Scientist: The target is the pyocin activator protein PrtN from Pseudomonadota: MPRPARPASPAPDTPPSTTVTALLAQHGAAVVPLEAVRESLFAHLSRDVFKRRLLAGDFPLPVLRADDSQKAALGVHIDDLAAFIDARRAEAQKELAQIMR

The starting antibody Fv, numbered sequentially along each chain, is: VH: EVQLQQSGTVLARPGASVKMSCEASGYTFTNSIIHWLKKRPGQGLEWIGTIMVEFGLTSYNQRFKGKAKLTAVTSTSTAYMELSSLTNEDSAVYYCTRSGLNPETRGLMAYWGQGTTLTVSS VL: DIQMTQTTSSLSASLGDRVTISCRASQDVKNKLTWYQQKPDGTVKLLIYYASKLYSGVPSRFSGSGSGTDYSLTISNLEQEDVANYFCQQRLDGTFTFGGGTKLEIK

A model of the two together, with the target as the first chain:
Amino acid sequence: MPRPARPASPAPDTPPSTTVTALLAQHGAAVVPLEAVRESLFAHLSRDVFKRRLLAGDFPLPVLRADDSQKAALGVHIDDLAAFIDARRAEAQKELAQIMR
Amino acid sequence: EVQLQQSGTVLARPGASVKMSCEASGYTFTNSIIHWLKKRPGQGLEWIGTIMVEFGLTSYNQRFKGKAKLTAVTSTSTAYMELSSLTNEDSAVYYCTRSGLNPETRGLMAYWGQGTTLTVSS
Amino acid sequence: DIQMTQTTSSLSASLGDRVTISCRASQDVKNKLTWYQQKPDGTVKLLIYYASKLYSGVPSRFSGSGSGTDYSLTISNLEQEDVANYFCQQRLDGTFTFGGGTKLEIK
């Protein structure tokens, strides 16, 4: 079900929305459980290794709960996942630009 | 002025368990990652494990799985480490350290407690 | 485990000197290398992170360098308050291992 559009405060014409759109289609939720994040982006890491590296700051991913309950699942907001992916893309584009000069 | 106050010296017998504490002040405890370290004379520091205190998410050095258990109580701003099945190899000074939640600083042990000395003897 | 080696266990120098403390890793730690200072009273301060970035509030006479397996901490214009134990720490892949330390004394 689509949300009503907000009046845009448009400045950027870049497509961060394509990354958010793809992630939303994949996960169906605004907060993605940690195991789903691992399976999607870090499948080469075991659950223990993913958790260890997350805690050590290897991934710039804020962790949150969906509500205040200590039993609520831990996850990552989809905007933060998109920002992570977009940052990796930007770094790759920068490296490509340096090679092509 | 972030401070980490650790519990006092412990004398224990082999086979016992001990639970030591690390009380935070001067900052919001829930925005903390607490690391626990072991220091024996003549040896370098050893990492035991790490806890993200808001969520209770933990990671352990494989050598300390089953030996150490990390918990936290946010209402008292206190992290705990329990060591079980003590042997004389567990005699050491134990430190708690803190880093923040920002990914850039998350693995940096910027604040250190004063240490808790554990002596295990028969 | 990644072994961190500081082959020099103690070092004597004069006020105003430039000293360099070395730390070697058993494998590439990809600049995830941190330097700490432990004062004689036991207090520990973080000095350098990511091999070369100066932590907030640390005097600029401290600097870090190196890459791969070989890293260094340099203290220029040595001062009396620099009497301390200096140790390195790697944090590759979320594991933490520490060097044995180098004690710096003023002669």

Colleague: Every structure and binding outcome here is computed rather than measured.

Scientist: How does H:M52V compare with the starting design? In CDR-H2, H:Met52 rests against the target's Leu55 and Val63.

Colleague: It is predicted to underperform badly, and no reliable pose emerges. Valine is short and branched, so it probably cannot reach across those two hydrophobic side chains as methionine does.

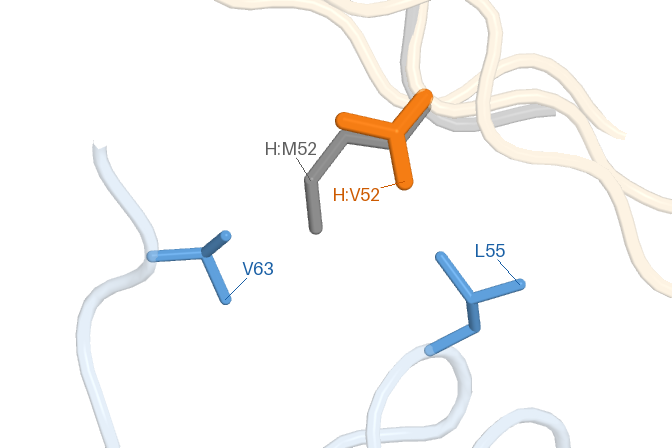
H:M52V overlaid on the earlier pose near target Leu55 and Val63, with the old side chain gray, the new orange and the target's residues blue. Throughout, dashed lines are the polar contacts of just the one model drawn; the text goes by what most predictions agree on, which may be fewer bonds.

Scientist: How does H:S99G change binding? H:Ser99, in CDR-H3, has no consistent contact with the target.

Colleague: It boosts predicted binding, making this variant the incumbent. Glycine makes no steady contact either, and some interactions elsewhere disappear, including the salt bridge from H:Lys65 to the target's Asp48. The contacts don't explain the gain, though glycine might let the loop settle differently.

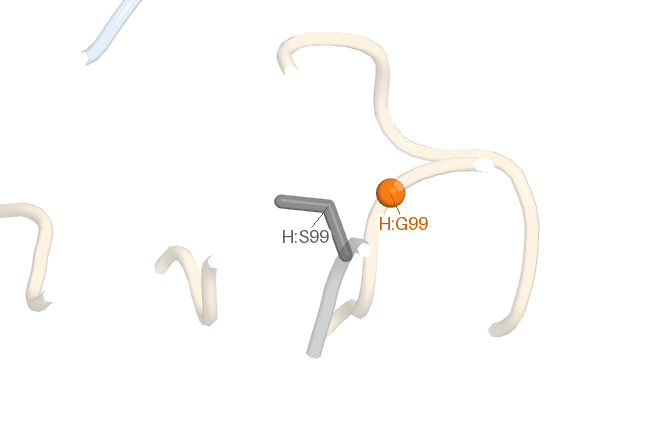
H:S99G, with no target residue near enough to draw.

Scientist: Would H:I33V with L:F96M strengthen the grip? H:Ile33 in CDR-H1 leans on the target's Leu55, and L:Phe96 in CDR-L3 on its Ala56.

Colleague: Yes, modelled binding strengthens, and both replacements carry forward. H:Val33 only grazes Leu55, and L:Met96 has no steady contact. Elsewhere, L:Asp93 gains a salt bridge to the target's Arg53, while H:Arg106 loses a hydrogen bond to its Leu61 backbone. Less bulk may let the partners seat better, but neither replacement can be credited alone.

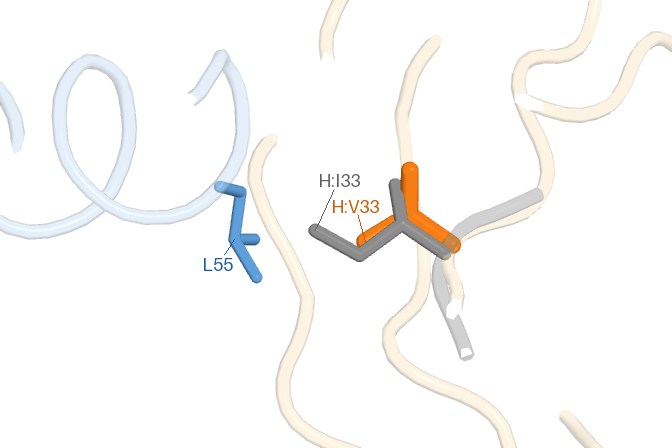
H:I33V beside target Leu55.

Scientist: Would H:N31Q with L:L92G tighten or loosen it? H:Asn31 in CDR-H1 touches the target's Pro62 and Val63 and hydrogen-bonds to the Val63 backbone. L:Leu92 in CDR-L3 has no regular partner.

Colleague: Loosen it, according to the prediction. H:Gln31 loses those contacts, and L:Gly92 just brushes the target's Asp58. H:Arg106 gains packing against Leu55, but the L:Asp93 bridge to Arg53 goes. The lost polar contacts may explain the decline, though this variant cannot separate the two replacements.

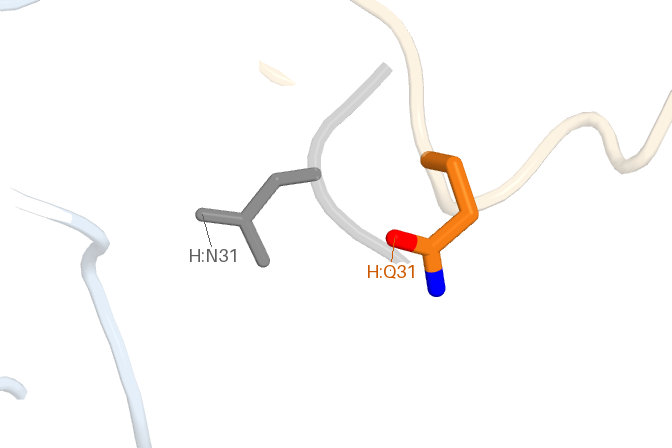
H:N31Q with the old binder overlaid on the new pose and no target residue near enough to draw.

Scientist: How does binding shift, if at all, with H:T50F? H:Thr50, in CDR-H2, sits against the target's Leu55.

Colleague: Predicted binding shifts sharply downward, with no dependable pose. An aromatic ring could suit a leucine neighbor chemically, but it is probably too large for the space threonine occupies.

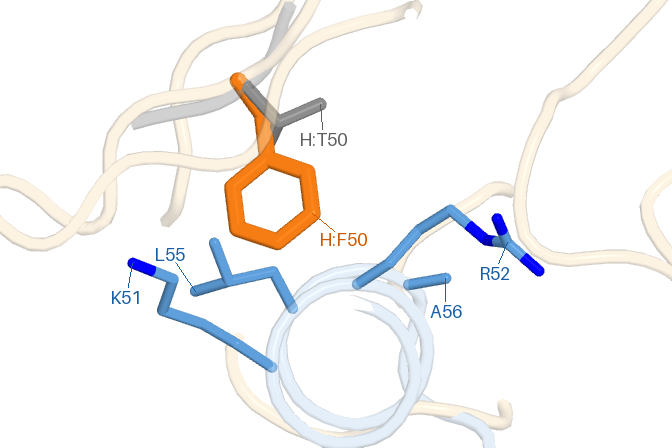
H:T50F overlaid on the earlier pose, with target Lys51, Arg52, Leu55 and Ala56.

Scientist: Is L:G94A an improvement on the incumbent? L:Gly94, in CDR-L3, lightly touches the target's Arg52, Arg53, Ala56 and Asp58.

Colleague: No, a large predicted step backward, and the complex has no trustworthy arrangement. Even a methyl group may crowd this close approach, or the loop may need a backbone shape that only glycine adopts easily.

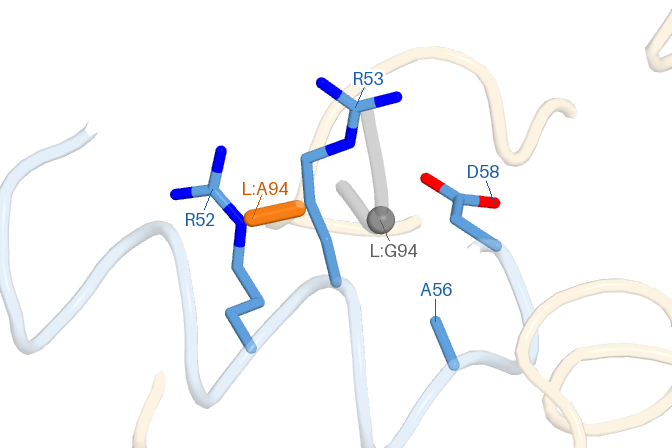
L:G94A overlaid on the earlier pose, with target Arg52, Arg53, Ala56 and Asp58.

Scientist: How does H:N31Q alone compare? The incumbent's asparagine still meets the target's Pro62 and Val63, with that hydrogen bond to the backbone.

Colleague: It probably matches the incumbent, which stays. Glutamine, also an amide, keeps the hydrogen bond and the Pro62 contact. Its packing on Val63 lapses, as does a hydrogen bond from L:Arg91 to the target's Ala56. This suggests the earlier decline comes from L:L92G or from the combination.

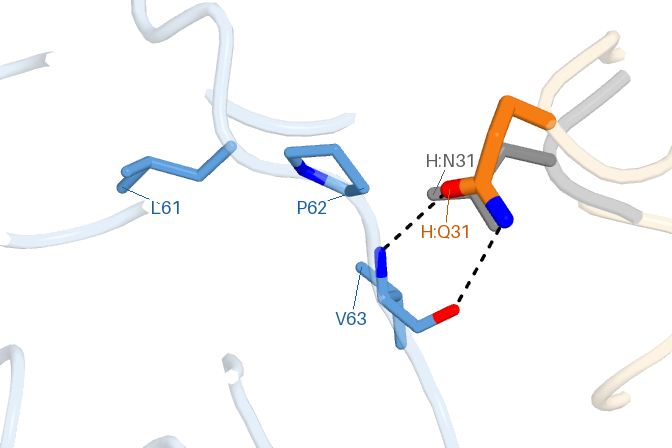
H:N31Q with target Leu61, Pro62 and Val63.

Scientist: What does H:L57M do? H:Leu57, in CDR-H2, nestles against the target's Lys51, Leu55 and Leu74.

Colleague: It leaves computed binding about as is, so leucine stays. Methionine keeps Lys51 and Leu55 but lets go of Leu74. A similarly sized hydrophobic side chain seems sufficient, and the Leu74 contact looks dispensable at this position.

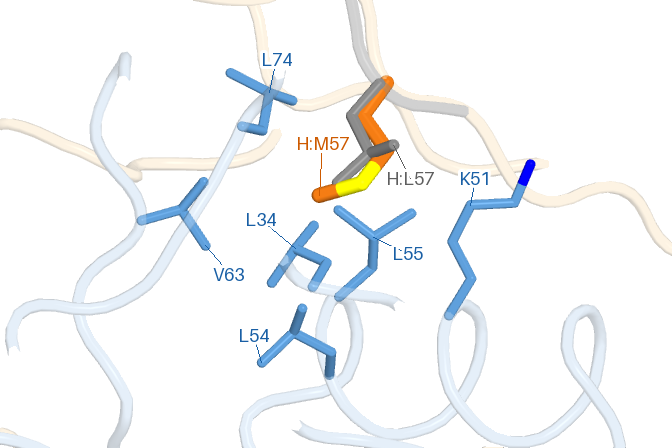
H:L57M among target residues including Lys51, Leu55 and Leu74.

Scientist: Would H:P103K strengthen the grip? H:Pro103, in CDR-H3, only skims the target's Gly57 and Pro60.

Colleague: No, the predicted grip weakens greatly, and no convincing pose remains. Proline may matter for holding the loop's shape, and lysine also puts a long, charged chain beside a largely nonpolar spot.

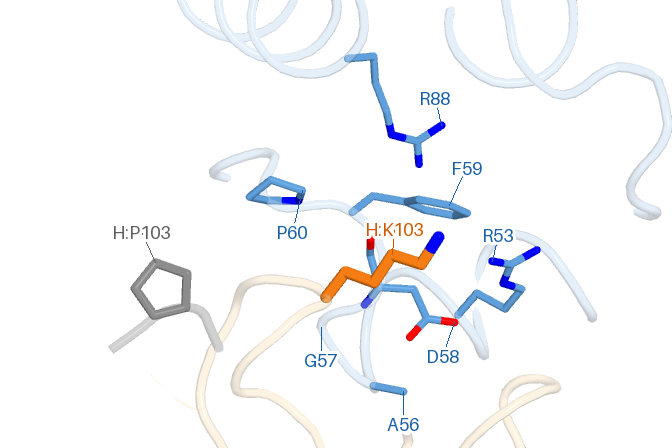
H:P103K overlaid on the earlier pose, with target residues including Gly57, Asp58 and Pro60.

Scientist: Would H:S59G tighten or loosen it? H:Ser59, in CDR-H2, lies against the target's Arg52.

Colleague: Loosen it severely in the model, leaving the binder's placement uncertain. Glycine removes the small side chain that meets Arg52, and its flexibility may unsettle this part of CDR-H2.

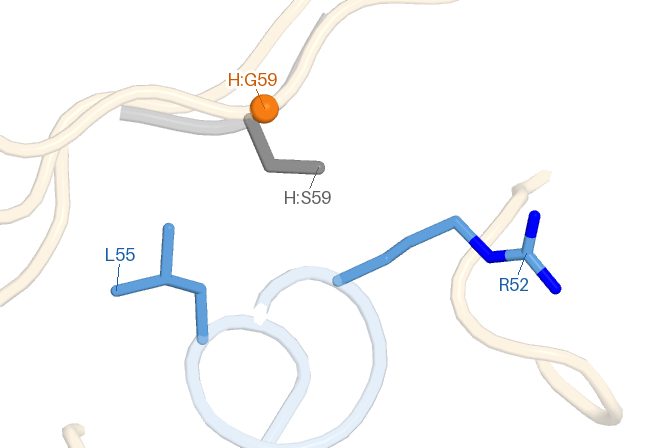
H:S59G overlaid on the earlier pose, with target Arg52 and Leu55.

Scientist: How does binding shift with L:G94L, at the glycine that grazes the target's Arg52, Arg53, Ala56 and Asp58?

Colleague: Far downward, by prediction, again without a reliable pose. Alanine and leucine both fare badly, which suggests that this position has little room for any side chain or depends on glycine's backbone freedom.

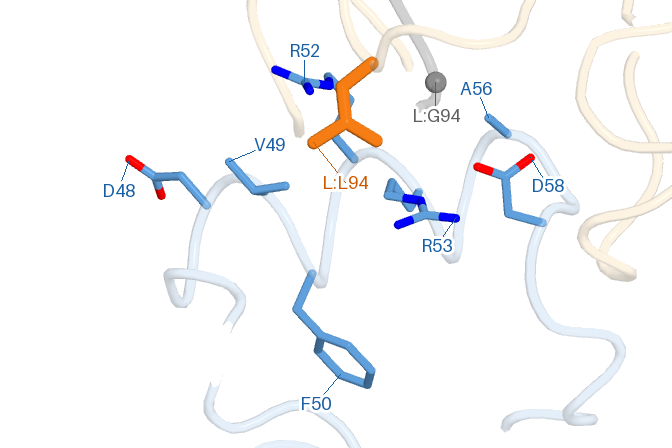
L:G94L overlaid on the earlier pose, with target residues including Arg52, Arg53, Ala56 and Asp58.

Scientist: Is L:R91K an improvement? L:Arg91, in CDR-L3, hydrogen-bonds to the backbone of the target's Ala56 and forms a salt bridge with its Asp58.

Colleague: Yes, a predicted improvement, and it becomes the incumbent. Lysine keeps both interactions, while H:Leu57 loses touch with the target's Leu74. The smaller charged tip may fit more comfortably, but the contacts alone don't account for the gain.

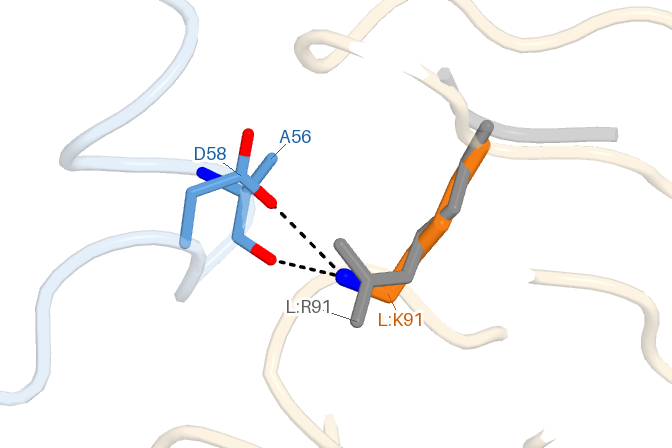
L:R91K with target Ala56 and Asp58.

Scientist: How does H:T50K compare with this incumbent? The threonine still contacts the target's Leu55.

Colleague: It probably underperforms by a wide margin, and no credible pose appears. Like phenylalanine, lysine is much larger than threonine, so crowding could explain both results. Its charge may add repulsion from the target's Lys51 and Arg52.

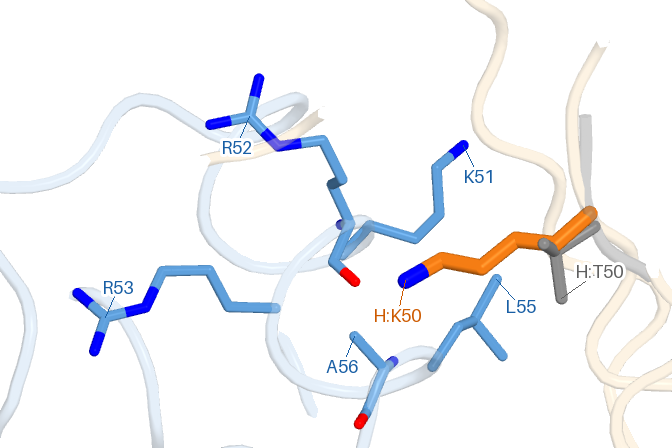
H:T50K overlaid on the earlier pose, with target Lys51, Arg52, Arg53, Leu55 and Ala56.

Scientist: How does L:K30S change binding? L:Lys30, in CDR-L1, makes no lasting contact with the target.

Colleague: It erodes predicted binding. Serine makes none either, but L:Asp93 switches its salt bridge from the target's Arg53 to Arg52 and moves away from the like-charged Asp58, while L:Thr95 comes to rest on Arg52. The effect seems indirect. Losing the Arg53 bridge may matter, since the variant containing L:L92G loses it too.

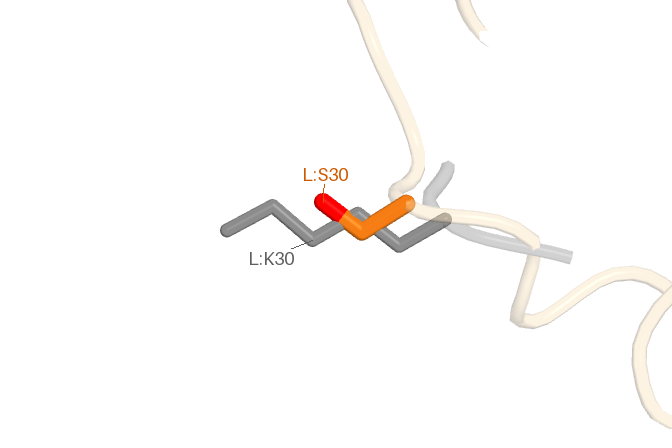
L:K30S, with no target residue near enough to draw.

Scientist: Would H:F55T strengthen the grip? H:Phe55, in CDR-H2, spreads across the target's Val63, Leu64, Arg65 and Leu74.

Colleague: No, the modelled grip is far weaker, with no well-defined pose. A small, polar threonine probably cannot cover the broad, mostly hydrophobic patch that the ring fills.

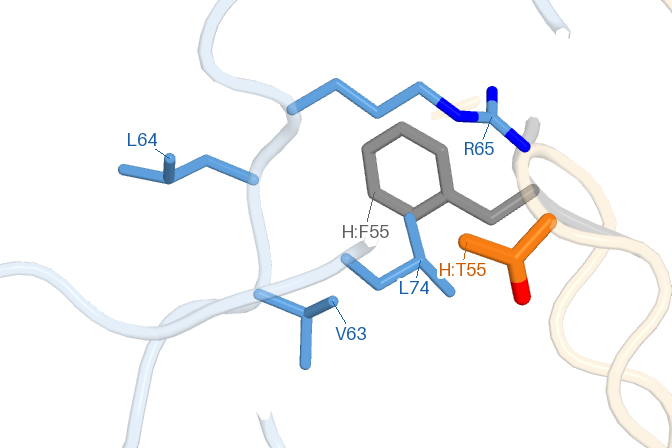
H:F55T overlaid on the earlier pose, with target Val63, Leu64, Arg65 and Leu74.

Scientist: Would H:T58S tighten or loosen it? H:Thr58, in CDR-H2, hydrogen-bonds through its backbone to the target's Lys51.

Colleague: Neither, in the prediction, so threonine stays. Serine keeps the bond, presumably because a backbone interaction has little need of threonine's methyl group.

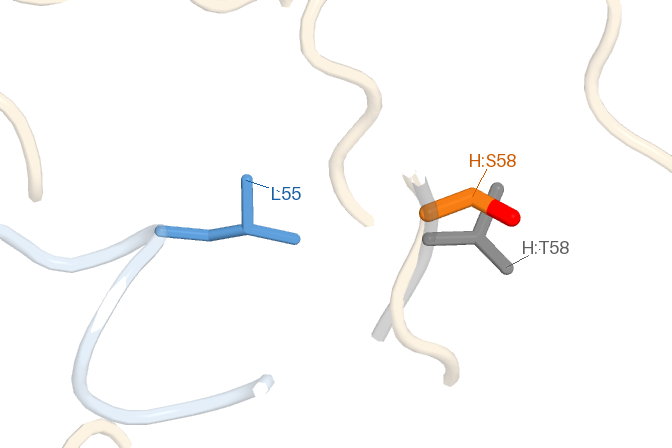
H:T58S near target Leu55.

Scientist: Which design comes out best overall?

Colleague: The one carrying H:I33V, H:S99G, L:R91K and L:F96M. It is predicted to bind far better than the start, with moderate confidence in its interface: VH: EVQLQQSGTVLARPGASVKMSCEASGYTFTNSVIHWLKKRPGQGLEWIGTIMVEFGLTSYNQRFKGKAKLTAVTSTSTAYMELSSLTNEDSAVYYCTRGGLNPETRGLMAYWGQGTTLTVSS VL: DIQMTQTTSSLSASLGDRVTISCRASQDVKNKLTWYQQKPDGTVKLLIYYASKLYSGVPSRFSGSGSGTDYSLTISNLEQEDVANYFCQQKLDGTMTFGGGTKLEIK

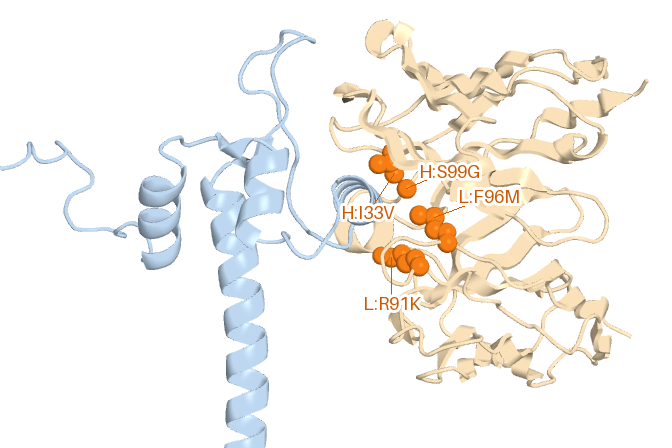
The final complex, with the target pale blue, the binder pale orange and the side chains that differ from the start as orange spheres.

Scientist: What does this target want from a binder?

Colleague: The predictions favor hydrophobic cover over its Leu55, Val63 and Leu74, supplied by the long H:Met52, the aromatic H:Phe55, and leucine or methionine at H:57. They favor small residues where the fit seems close: H:Thr50 against Leu55, H:Ser59 against Arg52, and L:Gly94. H:Pro103 is worth keeping beside Pro60.

Among polar contacts, they favor an amide at H:31 for the target's Val63 backbone, lysine at L:91 for Ala56 and Asp58, and the acidic L:Asp93 paired with Arg53. Away from direct contact, they prefer H:Gly99 and L:Lys30, and they support H:Val33 and L:Met96 as a pair.

They argue against enlarging H:Thr50 or L:Gly94, shrinking H:Met52, H:Phe55 or H:Ser59, and putting lysine at H:103.